The site considered here, on a MucBP domain-containing protein from Listeria monocytogenes, posed a mixed chemical problem. Its strands and loops presented backbone groups and polar side chains beside nonpolar ones, so a nanobody had to cover hydrophobic surface while replacing the hydrogen bonds of the water it displaced. All structures and effects on binding described here were computed, and none was measured.

The target sequence was: TSAKSLSGWTVKTTPNNATGVFTNSKQTVTYVYEKADGAPVTVKYVDADGNELATSDTLNGKIDAPYQTSAKSLSGWTVKTTPNNATGVFTNSTQTVTYVY

The starting nanobody was: QVKLEESGGGLVQAGGSLRLSCAASERFEGLYAVAWFRQAPGAEREFVAVIVMNNGRTYYADSVKGRFTISRDNAKVTVYLQMNNLKREDTAVYFCAVLVGTGLLDYEEDYDYWGQGTQVTVSS

Co-folded model of the target and the binder:
């Protein structure tokens, strides 16, 4: 037998009876799972034309772990657009959080 | 210097309820989140719940989902942790913490300010 694939989880511990022959006795095979690493969340700070105003930040976390982001204080600039995904959770897909100034 | 003050801890029977409060000595400006962490004897401190103060979003550790509720008052001065259906494994020192700005909400090393903790003991 082998571990089942569970969305957002990865196998942490493989039991020593993961393979074997079927017997007359009841046997239990136990797989221990942990959350898988999520795809990165990139935080960008740009002007209306898309030009970088500050170095992007990268957040990393486990699937379903929560994050929050904030705009940077940039001299001579004010935030025009706060993105809808400024807070959220990590998923298996990359995410970009863009603050437009 | 910001100080966080927890209250509401104590002894409670299994199946019972308790409400913790966290008050900050100063207000925080901008984006911040307030979380509860807990540390059982001999264990590492673990995440319990967090509320993002600007938008009211909440996130919970799997072990407390459906039993604990984090909330804030209308003035955004005090954060509460309502703990229902308490179990012996909920026995721990509960810490209030604040994360200012960008960070991972369930990761204790990202938190900027910490309270002294309040003991919660769940008896059988």
């Amino acid at each position: 037998t082998s571990a089942k694939s569970l969305s957002g989880w990865t196998v942490k511990t493989t039991p020593n009876n993961a393979t074997g022959v079927f017997t007359n006795s009841k046997q239990t095979v136990t797989y221990v799972y942990e959350k898988a690493d999520g795809a990165p969340v990139t935080v960008k700070y740009v002007d209306a034309d898309g030009n970088e105003l500050a170095t992007s930040d990268t957040l990393n976390g486990k699937i379903d772990a929560p994050y929050q982001t904030s705009a940077k204080s940039l001299s001579g600039w004010t935030v025009k657009t706060t993105p809808n995904n400024a807070t959220g959770v990590f998923t298996n897909s990359t995410q970009t959080v863009t603050y437009v100034y | 210097q910001v100080k966080l003050e927890e209250s509401g801890g104590g002894l409670v029977q299994a199946g019972g309820s308790l409400r913790l409060s966290c008050a900050a000595s100063e207000r925080f400006e901008g984006l911040y989140a307030v979380a509860w962490f807990r540390q059982a004897p001999g264990a590492e401190r673990e995440f319990v719940a967090v509320i993002v103060m600007n938008n009211g979003r909440t996130y919970y550790a799997d072990s407390v989902k459906g039993r604990f509720t984090i909330s804030r008052d209308n003035a955004k001065v005090t954060v509460y942790l309502q703990m229902n259906n308490l179990k012996r494994e909920d026995t721990a020192v509960y810490f209030c913490a604040v994360l200012v700005g960008t960070g991972l909400l369930d990761y204790e090393e990202d938190y900027d300010y910490w309270g002294q903790g309040t003991q919660v003991t769940v008896s059988s």

Residues are numbered sequentially along each chain, without an antibody scheme. Initially, the binder's CDR3 formed backbone hydrogen bonds with target Pro66, Gln68 and Ser70, while CDR1 lay against target residues 68–70 and CDR2 reached target Thr87. Each step modified the best design so far, called the parent sequence.

The first step combined Val52→Leu, at a CDR2 contact with target Thr87, and Leu104→Gln, at a CDR3 contact with target Phe90. The pair was predicted to weaken binding. Leu52 still met Thr87, but Gln104 only grazed Phe90, and binder Asn55 lost its hydrogen bond to Thr87. Either loss could have contributed.

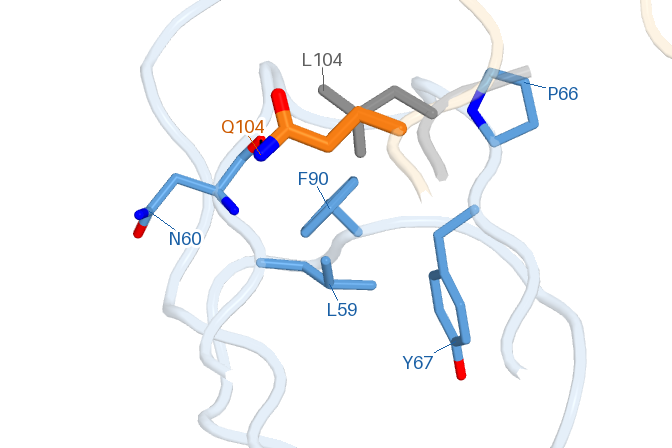
Leu104→Gln is shown near target Leu59, Pro66 and Phe90, with the old side chain gray, the new one orange and target residues blue. Here and below, any dashes link polar atoms that lie close in one sampled model; only those that persist from model to model count as bonds in the text.

The second step introduced Tyr32→Thr, Leu105→Met and Asp106→Leu. Tyr32 in CDR1 had skimmed target Gln68; Leu105 had lain against target Pro66, Tyr67 and Gln68, bonding backbone to backbone with Pro66, which Asp106 also touched. The variant scored far below the parent sequence. No reliable binding mode emerged, possibly because the closely fitted CDR3 segment was disturbed.

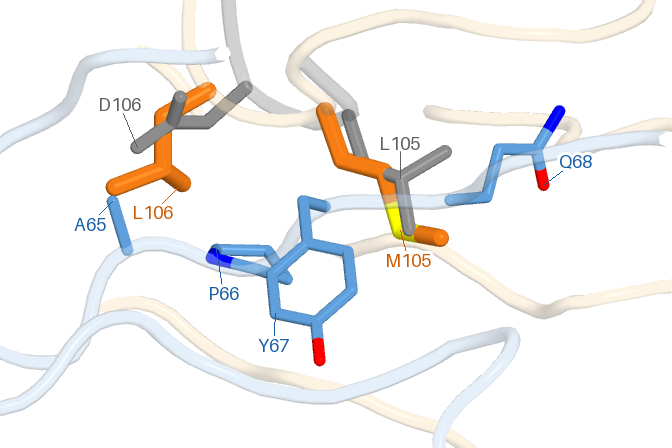
Leu105→Met and Asp106→Leu are shown with target Pro66, Tyr67 and Gln68.

Glu29→Leu, Leu31→Asn and Leu104→Phe came next. In CDR1, Glu29 had no persistent contact and Leu31 covered target Gln68, Thr69 and Ser70; Leu104 rested on target Phe90. By the model, this variant was less likely to bind. Asn31 kept Gln68 and hydrogen-bonded to the Thr69 backbone, Phe104 met target Asn60 and Phe90, and binder Arg57 bonded to the target Asn84 backbone. These contacts did not explain the decline.

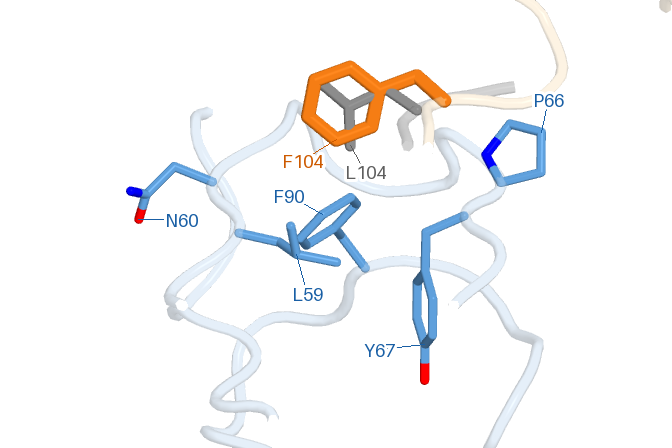
Leu104→Phe is shown among target Leu59, Asn60 and Phe90.

The fourth step paired Tyr32→His, at the edge of target Gln68, with Gly103→Ser, whose backbone was bonded to that of Gln68. Predicted binding was essentially unchanged, and the parent sequence stayed. Ser103 preserved the bond, suggesting room for a small side chain. Binder Leu31 exchanged its packing for a backbone bond to Gln68, and binder Tyr59 gained a bond to the target Gly88 backbone.

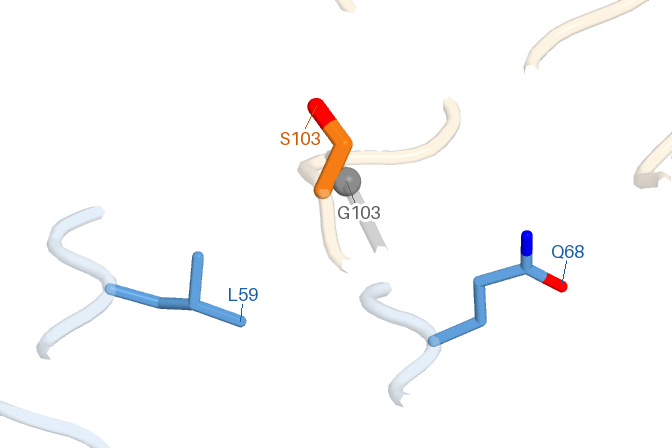
Gly103→Ser is shown beside target Leu59 and Gln68.

The fifth step made Arg57→Asn, Tyr59→Pro and Gly103→Glu. In CDR2, Arg57 had brushed target Thr87 and Gly88 and Tyr59 had rested on target Pro66 and Val89, while Gly103 bonded to target Gln68. The changes were predicted to weaken binding greatly, and the complex could not be modelled with confidence. Proline may have distorted the binder strand, or glutamate may have crowded the backbone pairing.

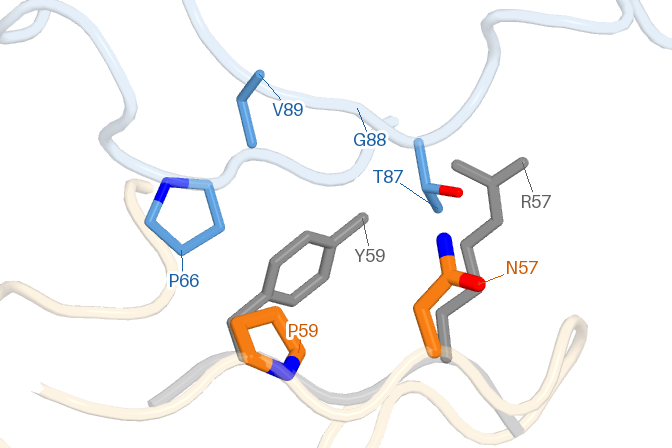
Tyr59→Pro and Arg57→Asn are overlaid on the earlier design's pose near target Pro66, Thr87 and Val89.

In the sixth step, Leu31→Arg replaced the side chain covering target residues 68–70, and Tyr107→Lys altered a CDR3 position without a stable contact. The variant scored above the parent sequence and succeeded it. Arg31 packed against target Gln68 and Thr87 and hydrogen-bonded to the Thr69 backbone, while Lys107 remained unengaged. Arginine's long chain and polar tip plausibly suited this polar surface, although its effect was not isolated.

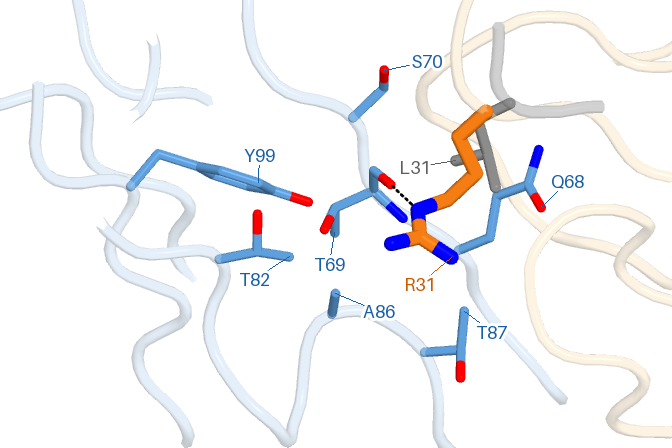
Leu31→Arg is shown with target Gln68, Thr69, Ser70 and Thr87.

The seventh step joined Glu29→Asp, outside the contacts, to Leu104→Phe, against target Phe90. The resulting nanobody was much less likely to bind, by the model. Asp29 made no lasting contact, and Phe104 again met target Asn60 and Phe90. Two declines involving phenylalanine suggested that its rigid ring fitted poorly, although position 29 had changed both times.

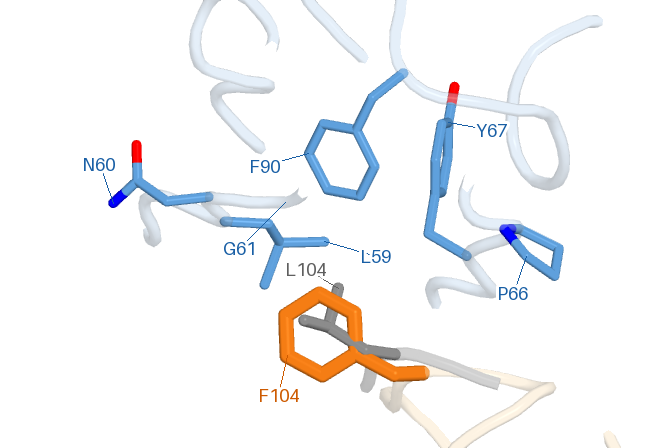
Leu104→Phe is shown near target Asn60, Gly61 and Phe90.

Glu29→Ser, Thr102→Asn and Leu104→Ser followed. Glu29 was unengaged, Leu104 touched target Phe90, and Thr102 lay on target Leu59 and Thr69 while bonding to the Ser70 backbone. The variant scored about level with the parent sequence and was not retained. Asn102 added hydrogen bonds to target Tyr45 and Asp57, and Ser104 still touched Phe90. Lost CDR2 contacts with target Thr87 and Val89 may have offset these and other new bonds.

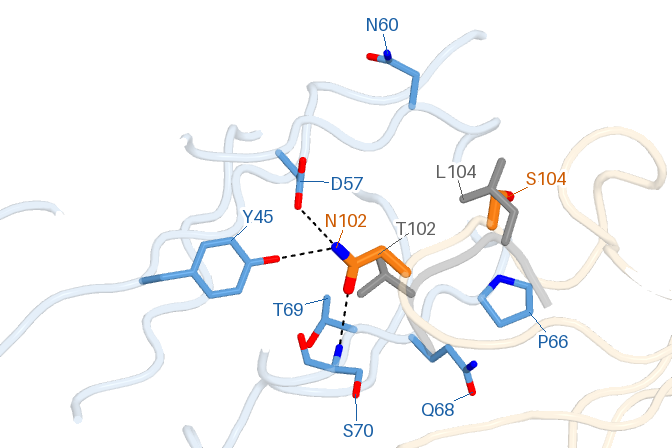
Thr102→Asn and Leu104→Ser are shown with target Tyr45, Asp57, Asn60 and Ser70.

The ninth step tested Arg57→Asn and Tyr59→Ile. Arg57 by then hydrogen-bonded to the side chain and backbone of target Thr87, and Tyr59 lay on target Pro66 and Val89. A large weakening of binding was predicted. Asn57 scarcely reached Thr87, Ile59 kept only Pro66, and binder Val52 and Asn55 also lost Thr87. The shorter side chains apparently could not hold CDR2 against this strand.

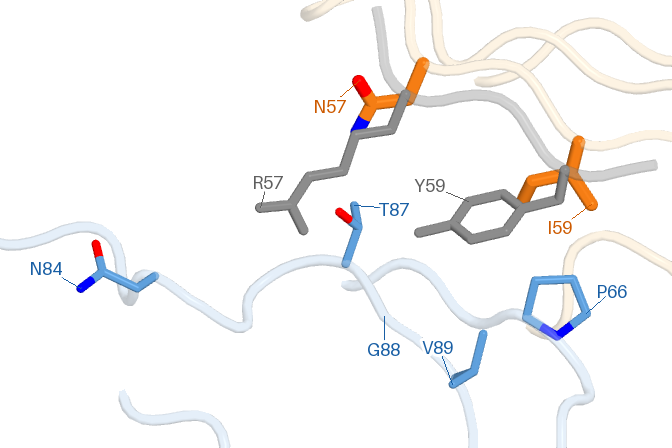
Tyr59→Ile and Arg57→Asn are shown facing target Pro66, Thr87 and Val89.

The tenth step comprised Arg31→Gly, Tyr32→Thr and Leu99→Ile. Arg31 had engaged target Gln68, Thr69 and Thr87, Tyr32 had grazed Gln68, and the backbone of Leu99 in CDR3 had bonded to it. The variant was about as likely to bind, by the model, so the parent sequence stood. Ile99 lost its bond, but Gly31 formed a backbone bond to Gln68, perhaps compensating. Arginine thus appeared dispensable in this combination.

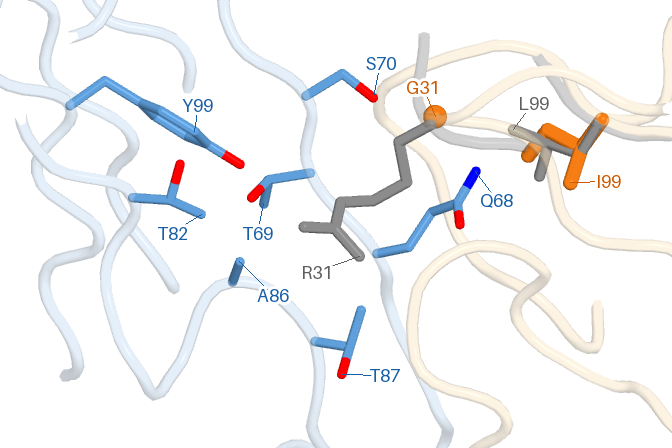
Arg31→Gly and Leu99→Ile are shown around target Gln68, Thr69 and Thr87.

Arg31→Asn was then combined with Thr102→Gln. Arg31 had spanned target Gln68, Thr69 and Thr87, and Thr102 had contacted target Leu59, Thr69 and Ser70. Predicted binding hardly moved, and neither change was kept. Gln102 bonded to target Tyr45 and Asp57 but left Leu59, while Asn31 gave up Thr87, so gains and losses may have cancelled.

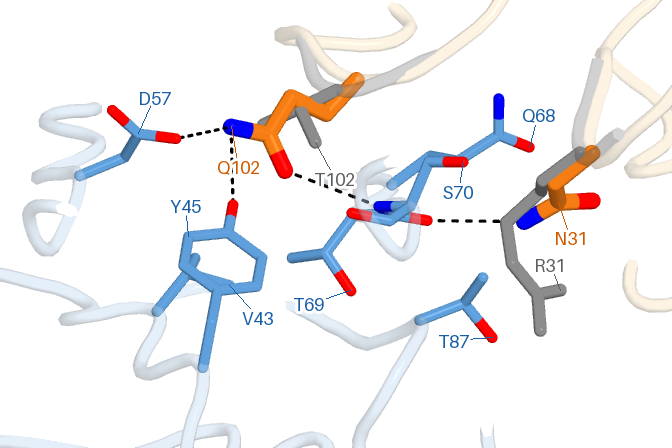
Thr102→Gln and Arg31→Asn are shown with target Tyr45, Asp57, Gln68 and Thr69.

The twelfth step made Val34→Met in CDR1 and Asp110→Tyr and Asp112→Asn in CDR3, none at a steady contact. Together they were predicted to strengthen binding and were carried forward. The new residues also stayed clear of the target, so contacts offered no explanation. Altered loop support or reduced negative charge remained possibilities.

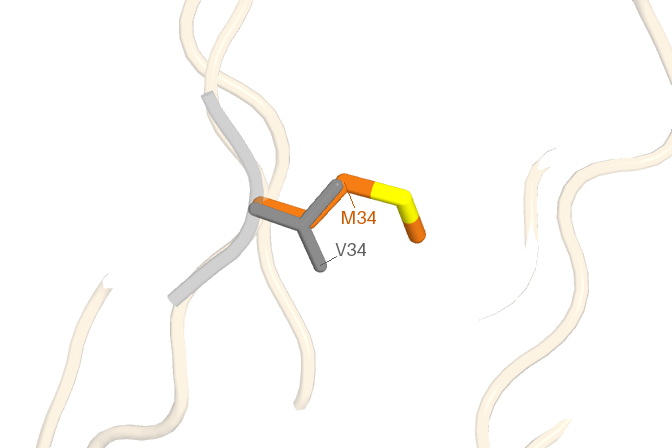
Val34→Met is shown with no target residue close enough to be drawn.

The thirteenth step introduced Arg31→Val, Thr102→Ser and Leu105→Trp. Arg31 had contacted target residues 68–70 and Thr87, Thr102 had met target Leu59, Thr69 and Ser70, and Leu105 had covered target residues 66–68. This design scored far below the parent sequence, with no dependable placement on the target. Tryptophan may have been too bulky to preserve the backbone pairing, though the other changes could have contributed.

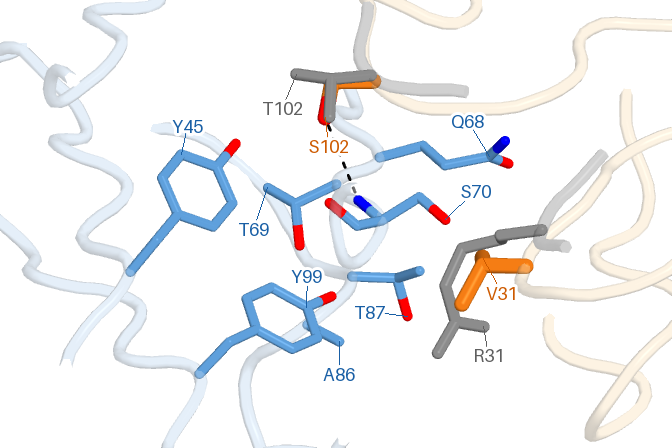
Arg31→Val and Thr102→Ser are shown near target Tyr45, Gln68, Thr69 and Ser70.

Tyr32→His, Gly103→Asn and Leu105→Glu formed the next step. Tyr32 had lightly touched target Gln68, while Gly103 and Leu105 had paired with the backbones of target Gln68 and Pro66, respectively. By the model, binding became far less likely, and the docking was uncertain. Because His32 had been tolerated earlier, suspicion fell on a crowded position 103 or on charge placed against Pro66 and Tyr67 of the target.

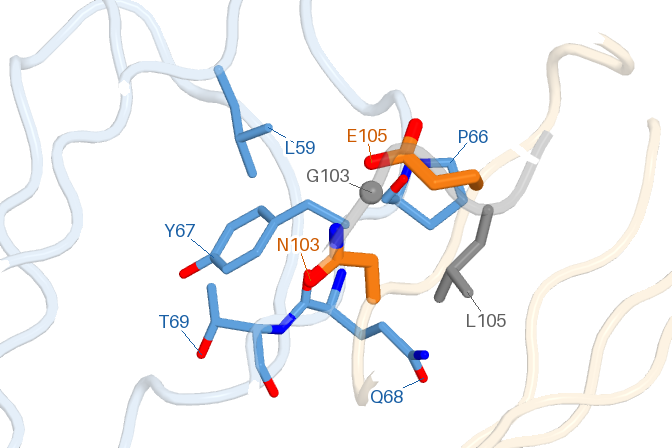
Leu105→Glu and Gly103→Asn are overlaid on the earlier design's pose beside target Pro66, Tyr67 and Gln68.

The fifteenth step brought together Tyr32→Phe, at the margin of target Gln68, Thr102→Asn, against target Leu59, Thr69 and Ser70, and Asp106→Glu, on target Pro66. The combination was predicted to strengthen binding and became the parent sequence. Asn102 bonded to target Tyr45 and Asp57 without surrendering threonine's contacts, and Phe32 and Glu106 behaved like their predecessors. Binder Arg31 and Leu99 gained packing, while Val52 and Tyr59 lost some. The amide's bonds probably helped, but had not sufficed alongside the eighth step's other changes.

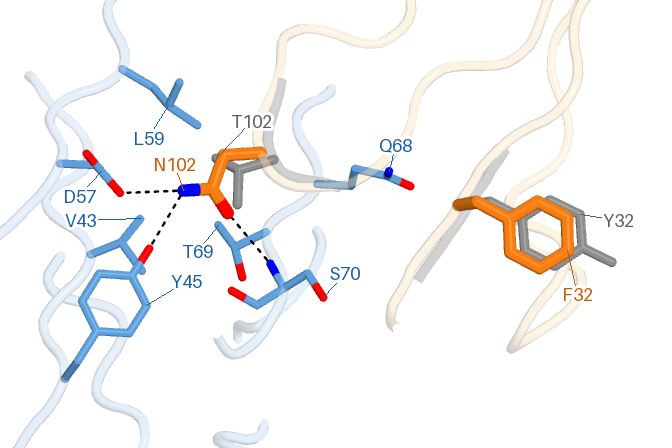
Thr102→Asn and Tyr32→Phe are shown with target Tyr45, Asp57, Leu59 and Gln68.

The sixteenth step made Leu99→Asn and Gly101→Asn. Both original residues had bonded through their backbones to target Gln68, against which Leu99 also packed. The variant scored far below the parent sequence. Asn99 kept the bond but lost the packing, Asn101 lost its bond, and binder Leu104 left target Leu59. A side chain at 101 may have forced the loop out of its close fit.

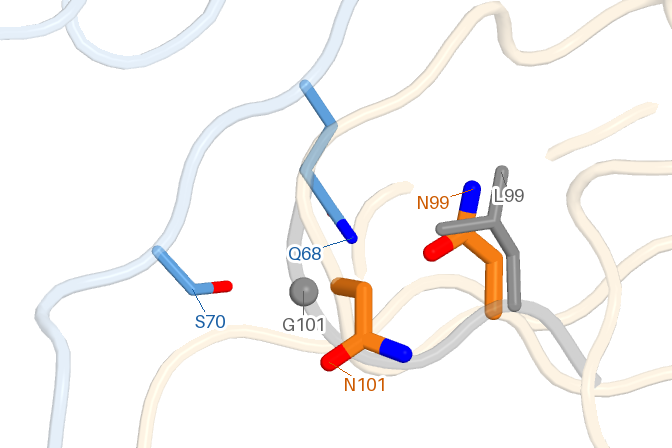
Gly101→Asn and Leu99→Asn are shown near target Gln68 and Ser70.

The best design was therefore that of the fifteenth step, carrying Arg31, Phe32, Met34, Asn102, Glu106, Lys107, Tyr110 and Asn112. It scored far above the starting nanobody, and its interface was predicted with confidence.

Its sequence was: QVKLEESGGGLVQAGGSLRLSCAASERFEGRFAMAWFRQAPGAEREFVAVIVMNNGRTYYADSVKGRFTISRDNAKVTVYLQMNNLKREDTAVYFCAVLVGNGLLEKEEYYNYWGQGTQVTVSS

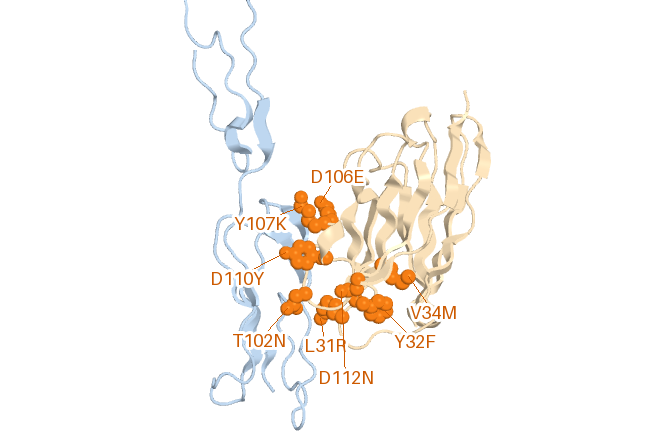
The final complex is shown with the target pale blue, the binder pale orange and side chains differing from the start as orange spheres.

Overall, the predictions favored a CDR3 bonded closely through its backbone to target Pro66, Gln68 and Ser70. In the binder, this meant glycine at 101, glycine or serine at 103, and leucine at 105 over target Pro66 and Tyr67. Asparagine at 102 reached target Tyr45 and Asp57, and leucine at 104 covered target Leu59 and Phe90. Binder Asn55 and Arg57 supplied hydrogen bonds to target Thr87, and Tyr59 packed against target Pro66; position 31 was more permissive, with arginine in the best design. Although changes were never tested singly, the predictions argued against larger side chains at 101, anything beyond serine in size at 103, phenylalanine at 104, replacing Leu105, and shortening Arg57 and Tyr59 together.